# Tuning a minibinder against a Lentzea universal stress protein

The target is a nucleotide-binding universal stress protein of the UspA family, from Lentzea. The site is a β-strand near its C-terminus, together with the helices and loops on either side.

Target sequence: MSDNELRPIVVGVDGSAAGAAAFRWAAAEARRWGCSLDAISVWHMDYGVMTNPRAVASGLDPASMEAENRSVLEAATADAEDADVRRILIEGDAKKLLVEMSRDARMLVVGNRGRGTVSELLLGSVSAYCVHHATCPVVVVKTP

Starting minibinder, 63 residues: EIIFELEDGLPAALEEEDGTLYLIIYIKASSGVHIDAEELFDELKKIAPDKKVKVIIIIDEDQ

Computed backbone of the complex, before any changes:
Amino acid sequence: MSDNELRPIVVGVDGSAAGAAAFRWAAAEARRWGCSLDAISVWHMDYGVMTNPRAVASGLDPASMEAENRSVLEAATADAEDADVRRILIEGDAKKLLVEMSRDARMLVVGNRGRGTVSELLLGSVSAYCVHHATCPVVVVKTP
Amino acid sequence: EIIFELEDGLPAALEEEDGTLYLIIYIKASSGVHIDAEELFDELKKIAPDKKVKVIIIIDEDQ
Repeated sequence: MSDNELRPIVVGVDGSAAGAAAFRWAAAEARRWGCSLDAISVWHMDYGVMTNPRAVASGLDPASMEAENRSVLEAATADAEDADVRRILIEGDAKKLLVEMSRDARMLVVGNRGRGTVSELLLGSVSAYCVHHATCPVVVVKTP
Repeated sequence: EIIFELEDGLPAALEEEDGTLYLIIYIKASSGVHIDAEELFDELKKIAPDKKVKVIIIIDEDQ
């Protein structure tokens, strides 16, 4: 299996407008390359929430939170058209998992709100971590 | 930091930090410009084989 021919594009999605823009850009790019697109949504279980009975009654238990995050992932990737999208939902640390999952990717695509300049990149914590730690090209899709 | 223009007038910056060489390219989403990020990454590695290199592409979504 050739690395170039099977290398996916990886995109982080989180239900935000920036994440949606990142997905749209990544899907168009995957179609241009003829490669698959791994749309990764990472969610995190707050330890304190897991021990709180009121949180469970309010749907903050692991199963309910997973289902909600899956619904968000499916909605955020609904406009895939004919792109070969693999929808991946993982519990964990978003920035570390995105970097790990992109190790052999063609590129890693993330969304970011606000301005970024070369000398003062105004990046969120996930985008900043990806820029500094990913071993493939990083595409940051900025929204207003 | 060195600021310059790539092909077709794309703004770019070359910046080095802690032994890592960053090539940062700015593209307006409406421009329709396409860049082969992998090709740029490979070329940058050839030019600076003793450094870690990173290619960052900033896609600016316009209204």

The binder's fourth strand extends the target's sheet: V55, I57, I59 and the loop residue E61 form backbone hydrogen bonds with target V138, V140 and K142. The binder's first helix lies over target P137, and the preceding loop meets target R32 and W33.

All structures and effects on binding described here are computed, not measured. Each variant is built on the best design so far and compared with it, and its mutations are kept only if predicted affinity increases.

## The flanks of the paired strands

E15K/H34K leaves predicted affinity about the same. Binder position 15 has no steady contact with the target in either form. K34 still rests against target R32 but loses the histidine's hydrogen bond to it. The backbone of binder I35 picks up a bond to that arginine, which may compensate.

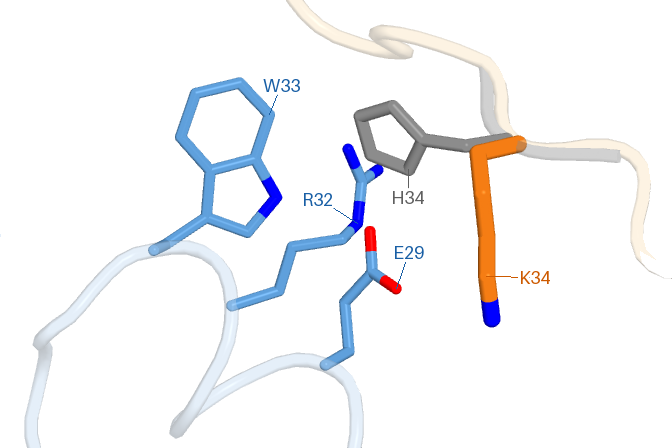
H34K beside target E29, R32 and W33, with the old side chain in gray, the new one in orange and target residues in blue. Each close-up shows one of several predicted models, with close polar atoms joined by dashes; only those that persist from model to model count as bonds in the text.

F41Y/K54E also has a neutral predicted effect. The tyrosine adds a hydrogen bond to the backbone of target T135 and extends its packing from P137 to T135 and C136. The glutamate gives up the lysine's bonds to the backbone of target H132 and A134, so a gain and a loss may cancel.

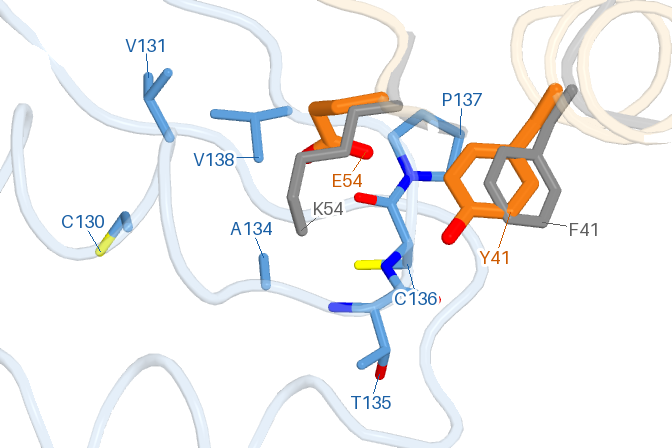
K54E and F41Y near target V131 and the stretch from A134 to V138.

With Y22I/A37G, predicted affinity holds steady. The hydrogen bond from binder Y22 to target H132 disappears, and glycine only grazes target P137, against which binder E38 now settles. Neither original side chain appears essential in this setting.

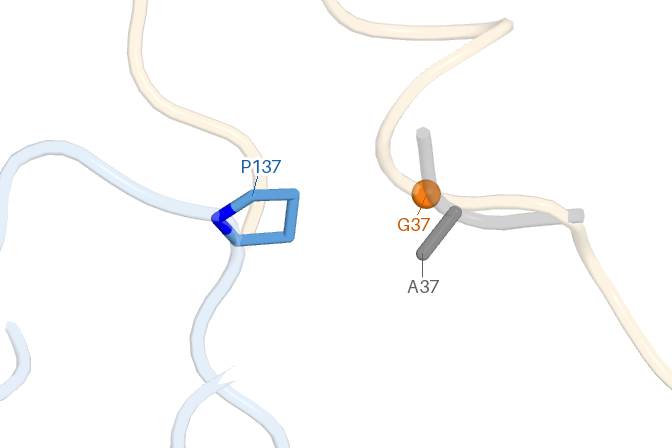
A37G next to target P137.

## The fourth strand and the neighboring helix

I57V/I59T makes little difference to predicted affinity. Both new residues are β-branched, a shape that suits strands, and both keep their backbone pairing. V57 still touches target V139, while T59 retains W25 and V141 but loses V139. Nearby, binder E61 trades its backbone bond with target K142 and some packing for a salt bridge to R24.

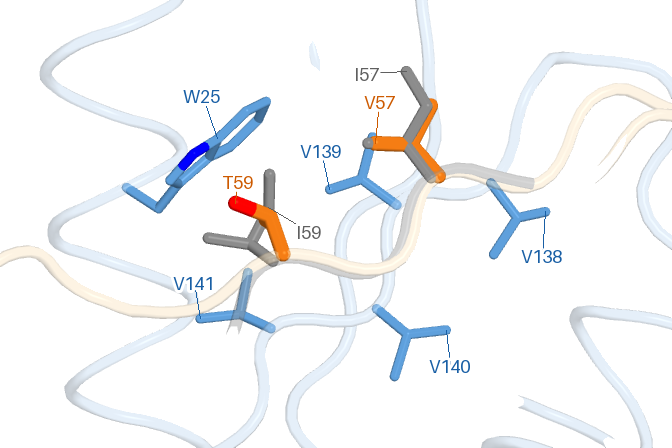
I57V and I59T with target W25 and the strand from V138 to V141.

The predicted effect of E15Y/F41H is neutral. Binder position 15 again finds no partner, and histidine loses the phenylalanine's contact with target P137. That ring contact seems to contribute little.

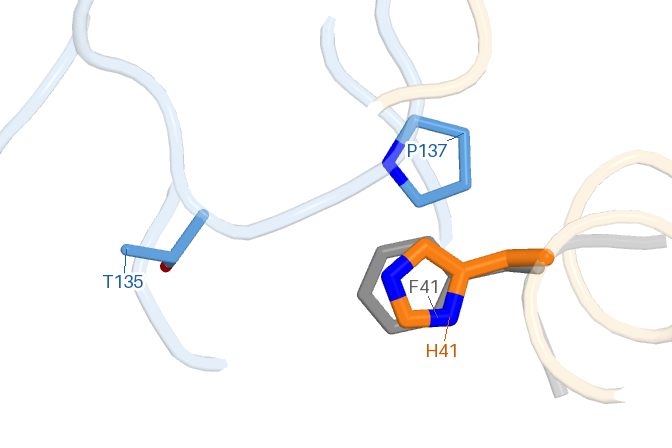
F41H near target T135 and P137.

F41M/E61L increases predicted affinity and becomes the best design so far. Methionine keeps the contact with target P137, and binder E38 joins it there. L61 touches fewer residues than the glutamate did, but preserves the packing against target V141 and the backbone bond to K142. A nonpolar side chain plausibly suits that valine better than a charged one, although this variant cannot separate the two mutations.

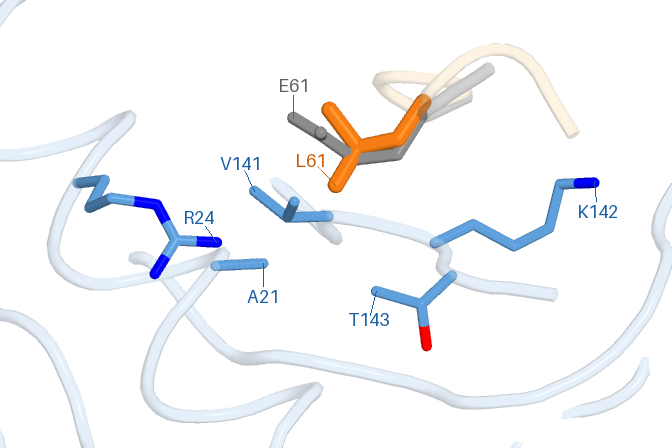
E61L among target A21, R24, V141, K142 and T143.

On this new background, Y26F/I58V leaves predicted affinity essentially unchanged. F26 stays against target V118 and adds T117, so the hydroxyl looks dispensable. The smaller V58 keeps its contact with target K142 but no longer reaches L121 or V140.

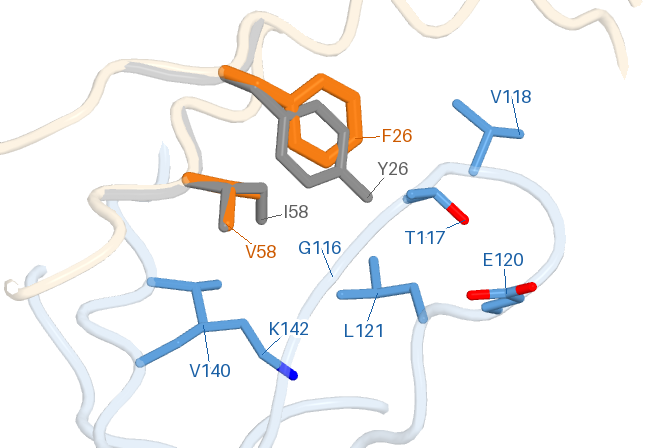
I58V and Y26F with target T117, V118, L121, V140 and K142.

## The binder's loops and the polar rim

H34Y/I58L decreases predicted affinity. Tyrosine lies against target R32 and W33 but lacks the histidine's hydrogen bonds to E29 and R32. Leucine keeps target L121 and V140 while losing K142. It also lacks the β-branching of isoleucine and valine, which may matter within the paired strand.

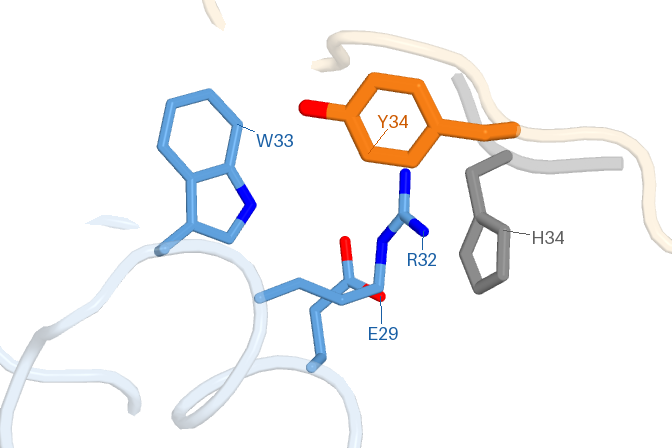
H34Y facing target E29, R32 and W33.

For E1Q/H34Y, predicted affinity stays level. Binder residue 1 only brushes target S119, before and after, and Y34 again exchanges hydrogen bonds for contact with target W33. Since the tyrosine is tolerated here, the previous decrease probably involves I58L, alone or in combination.

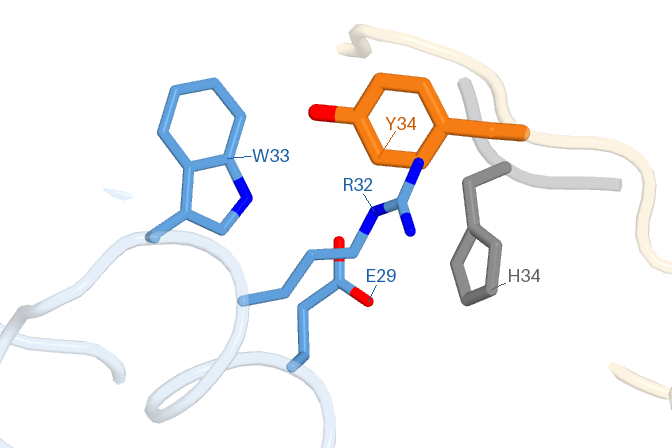
H34Y and target residues E29, R32 and W33.

E1P/M41F produces no clear change in predicted affinity. Proline has no steady target contact, and the restored phenylalanine covers target P137 as methionine does. Binder H34 loses its bond to target E29, and binder E38 leaves P137. This hints that E61L matters more than F41M in the earlier gain, unless the proline is masking a loss.

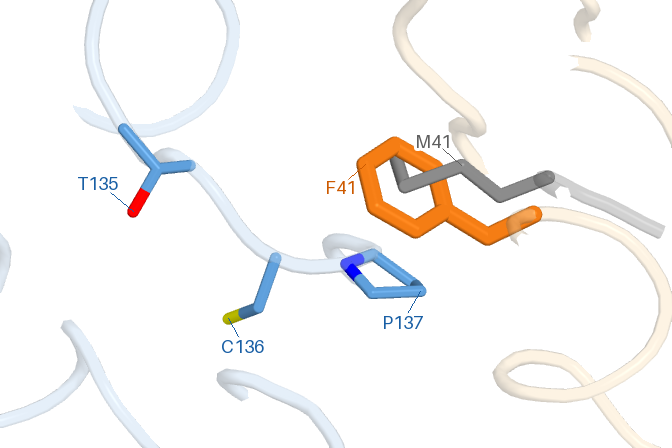
M41F beside target T135, C136 and P137.

E38K/L61M is neutral in its predicted effect. The charge reversal removes salt bridges to target R7 and R106 and places a lysine near the positive R7. Meanwhile, M61 spreads from target V141 onto K142 and T143. Either that packing offsets the electrostatic cost, or the salt bridges are worth little, as is common near solvent.

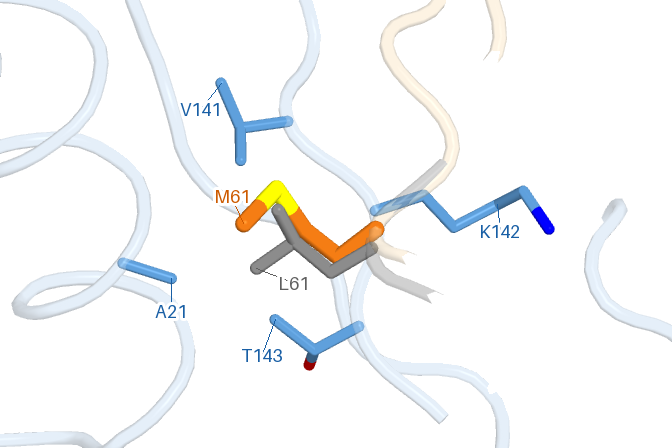
L61M with target A21, V141, K142 and T143.

Predicted affinity is about the same with E1M/P11I. The original residues only skim target S119 and V118, and their replacements make no lasting contact. Small shifts elsewhere, including binder V55 taking over from E38 against target P137, have no evident net effect.

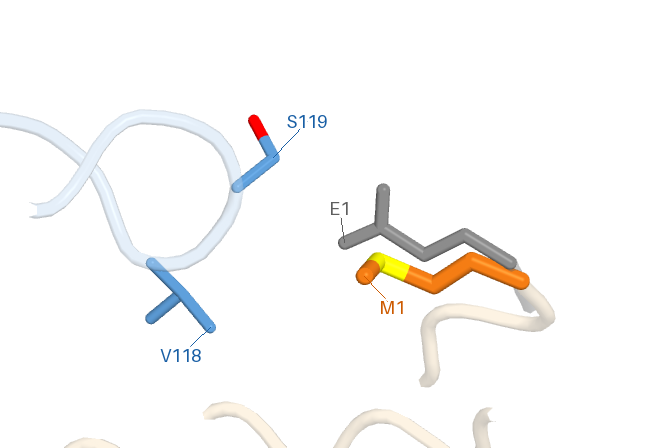
E1M near target V118 and S119.

E1W/D36F has a negative predicted effect. The tryptophan finds no steady partner, F36 leans on target W33 just as the aspartate does, and binder E38 slips off target P137. These contacts do not explain the decrease well. One possibility is that aspartate helps shape the loop leading into the binder's helix, a common role for it.

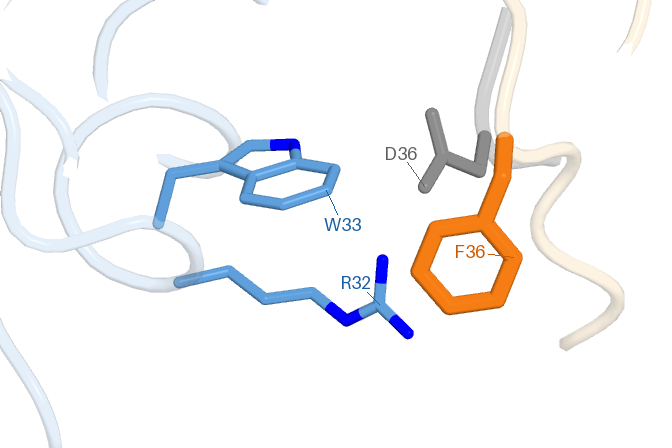
D36F next to target R32 and W33.

## Along the fourth strand to the C-terminus

H34F/K54M leaves predicted affinity where it was. Both mutations replace hydrogen bonds with nonpolar contact. F34 lies against target R32 and W33, while M54 gives up the bond to the backbone of target A134 and nestles against A134, C136, P137 and V138. The new packing may make up for the lost bonds.

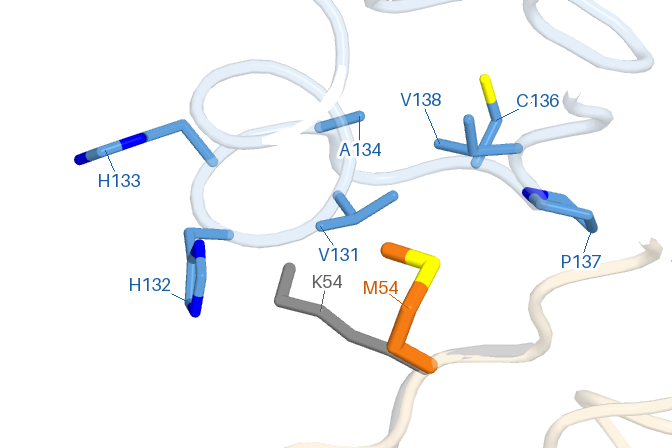
K54M with target H132, A134, C136, P137 and V138.

With I58K/I59W, predicted affinity decreases sharply. The binder can no longer be placed with confidence, so the new contacts are unknown. The original isoleucines cover both faces of the sheet: I58 meets target L121, V140 and K142, and I59 meets W25, V139 and V141. A positive charge on one face and a bulky ring on the other probably disrupt the pairing, though either could be responsible.

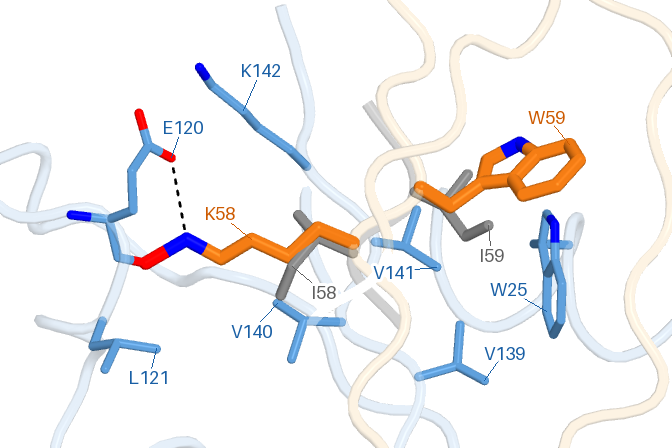
I58K and I59W with target W25, L121 and the strand from V139 to K142.

L61Y/Q63G has no appreciable predicted effect. Tyrosine preserves the leucine's contact with target V141 and its backbone bond to K142, and glycine loses only a glancing touch on target P144. Binder position 61 thus appears to accept large, uncharged side chains of several shapes.

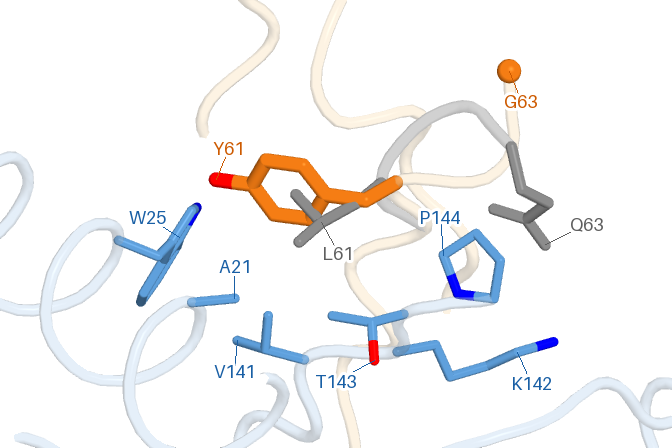
L61Y and Q63G near target A21, W25 and the stretch from V141 to P144.

## The third strand, the helix and the periphery

Y26H/D36V lowers predicted affinity. H26 contacts target E120 in place of V118, while V36 remains against target W33. Binder E38 and I58 also lose their packing on target P137 and V140, respectively. Both variants that replace D36 show a predicted decrease, which suggests a role for the aspartate, although neither changes it alone.

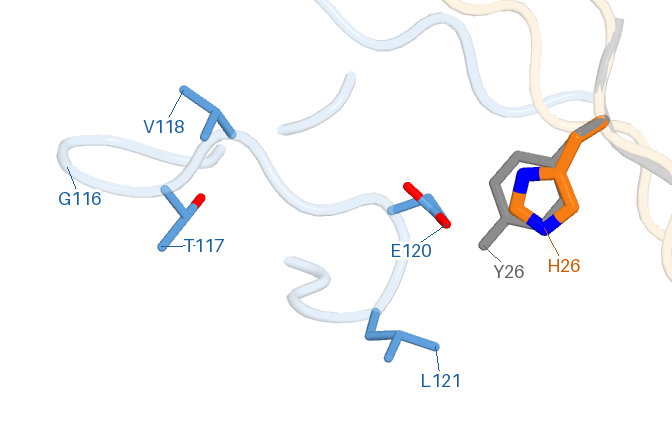
Y26H beside target T117, V118, E120 and L121.

The predicted effect of Y22S/A37Y is strongly negative. Serine loses the contact with target V131 and the hydrogen bond to H132. Y37 reaches beyond target P137 to W33 and M107, but the binder shifts, and its H34 loses the bonds to target E29 and R32. Because Y22I/A37G is tolerated, crowding at position 37 is the likelier cause, though serine may contribute.

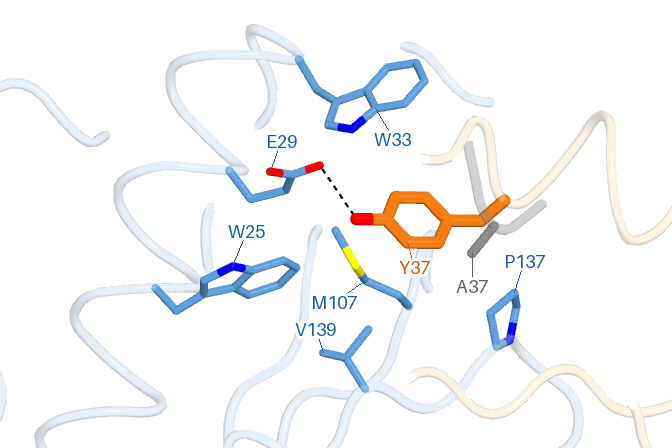
A37Y among target W25, E29, W33, M107, P137 and V139.

E1P/K51Y increases predicted affinity, and both mutations are kept. Neither new residue touches the target steadily, and the only change at these positions is the loss of a faint contact with target S119, so the contacts do not explain the gain. E1P is neutral when paired with M41F, which points tentatively to K51Y or to the combination.

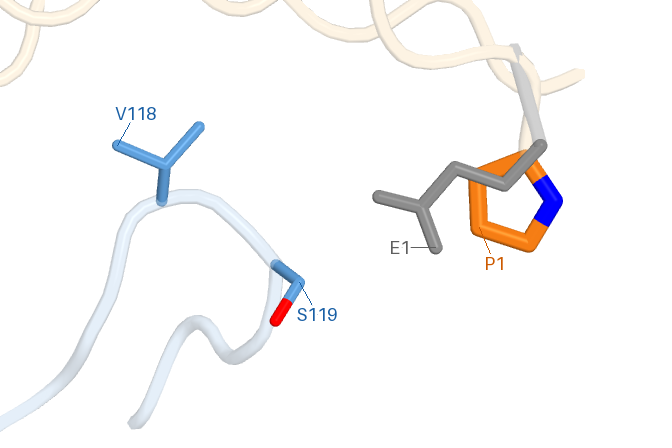
E1P near target V118 and S119.

## What this target wants from a binder

The best design overall carries E1P/F41M/K51Y/E61L. Its predicted affinity is far higher than that of the starting design, and its interface is modelled with confidence.

Final sequence: PIIFELEDGLPAALEEEDGTLYLIIYIKASSGVHIDAEELMDELKKIAPDYKVKVIIIIDLDQ

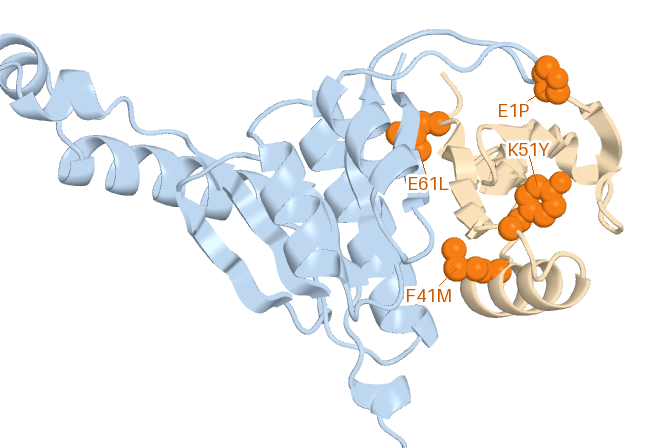
The final complex, with the target in pale blue, the binder in pale orange and the side chains that differ from the start as orange spheres.

The predictions favor a binder whose residues 55 to 61 pair with the backbone of target V138, V140 and K142. Positions 56 to 59 carry β-branched side chains against mostly nonpolar target residues. Isoleucine is retained throughout, with valine tolerated at 57 and 58 and threonine at 59. At position 61, a large uncharged residue such as leucine, methionine or tyrosine appears to suit target V141.

Beside the strand, the predictions favor a small residue at binder position 37, facing target P137, and probably aspartate at 36. Binder positions 34, 38, 41 and 54 are more permissive, and positions without steady target contact can still matter.

The changes to avoid, each seen only as part of a pair, are charge or bulk at 58 and 59, leucine at 58, a large ring at 37 and a hydrophobic replacement for D36.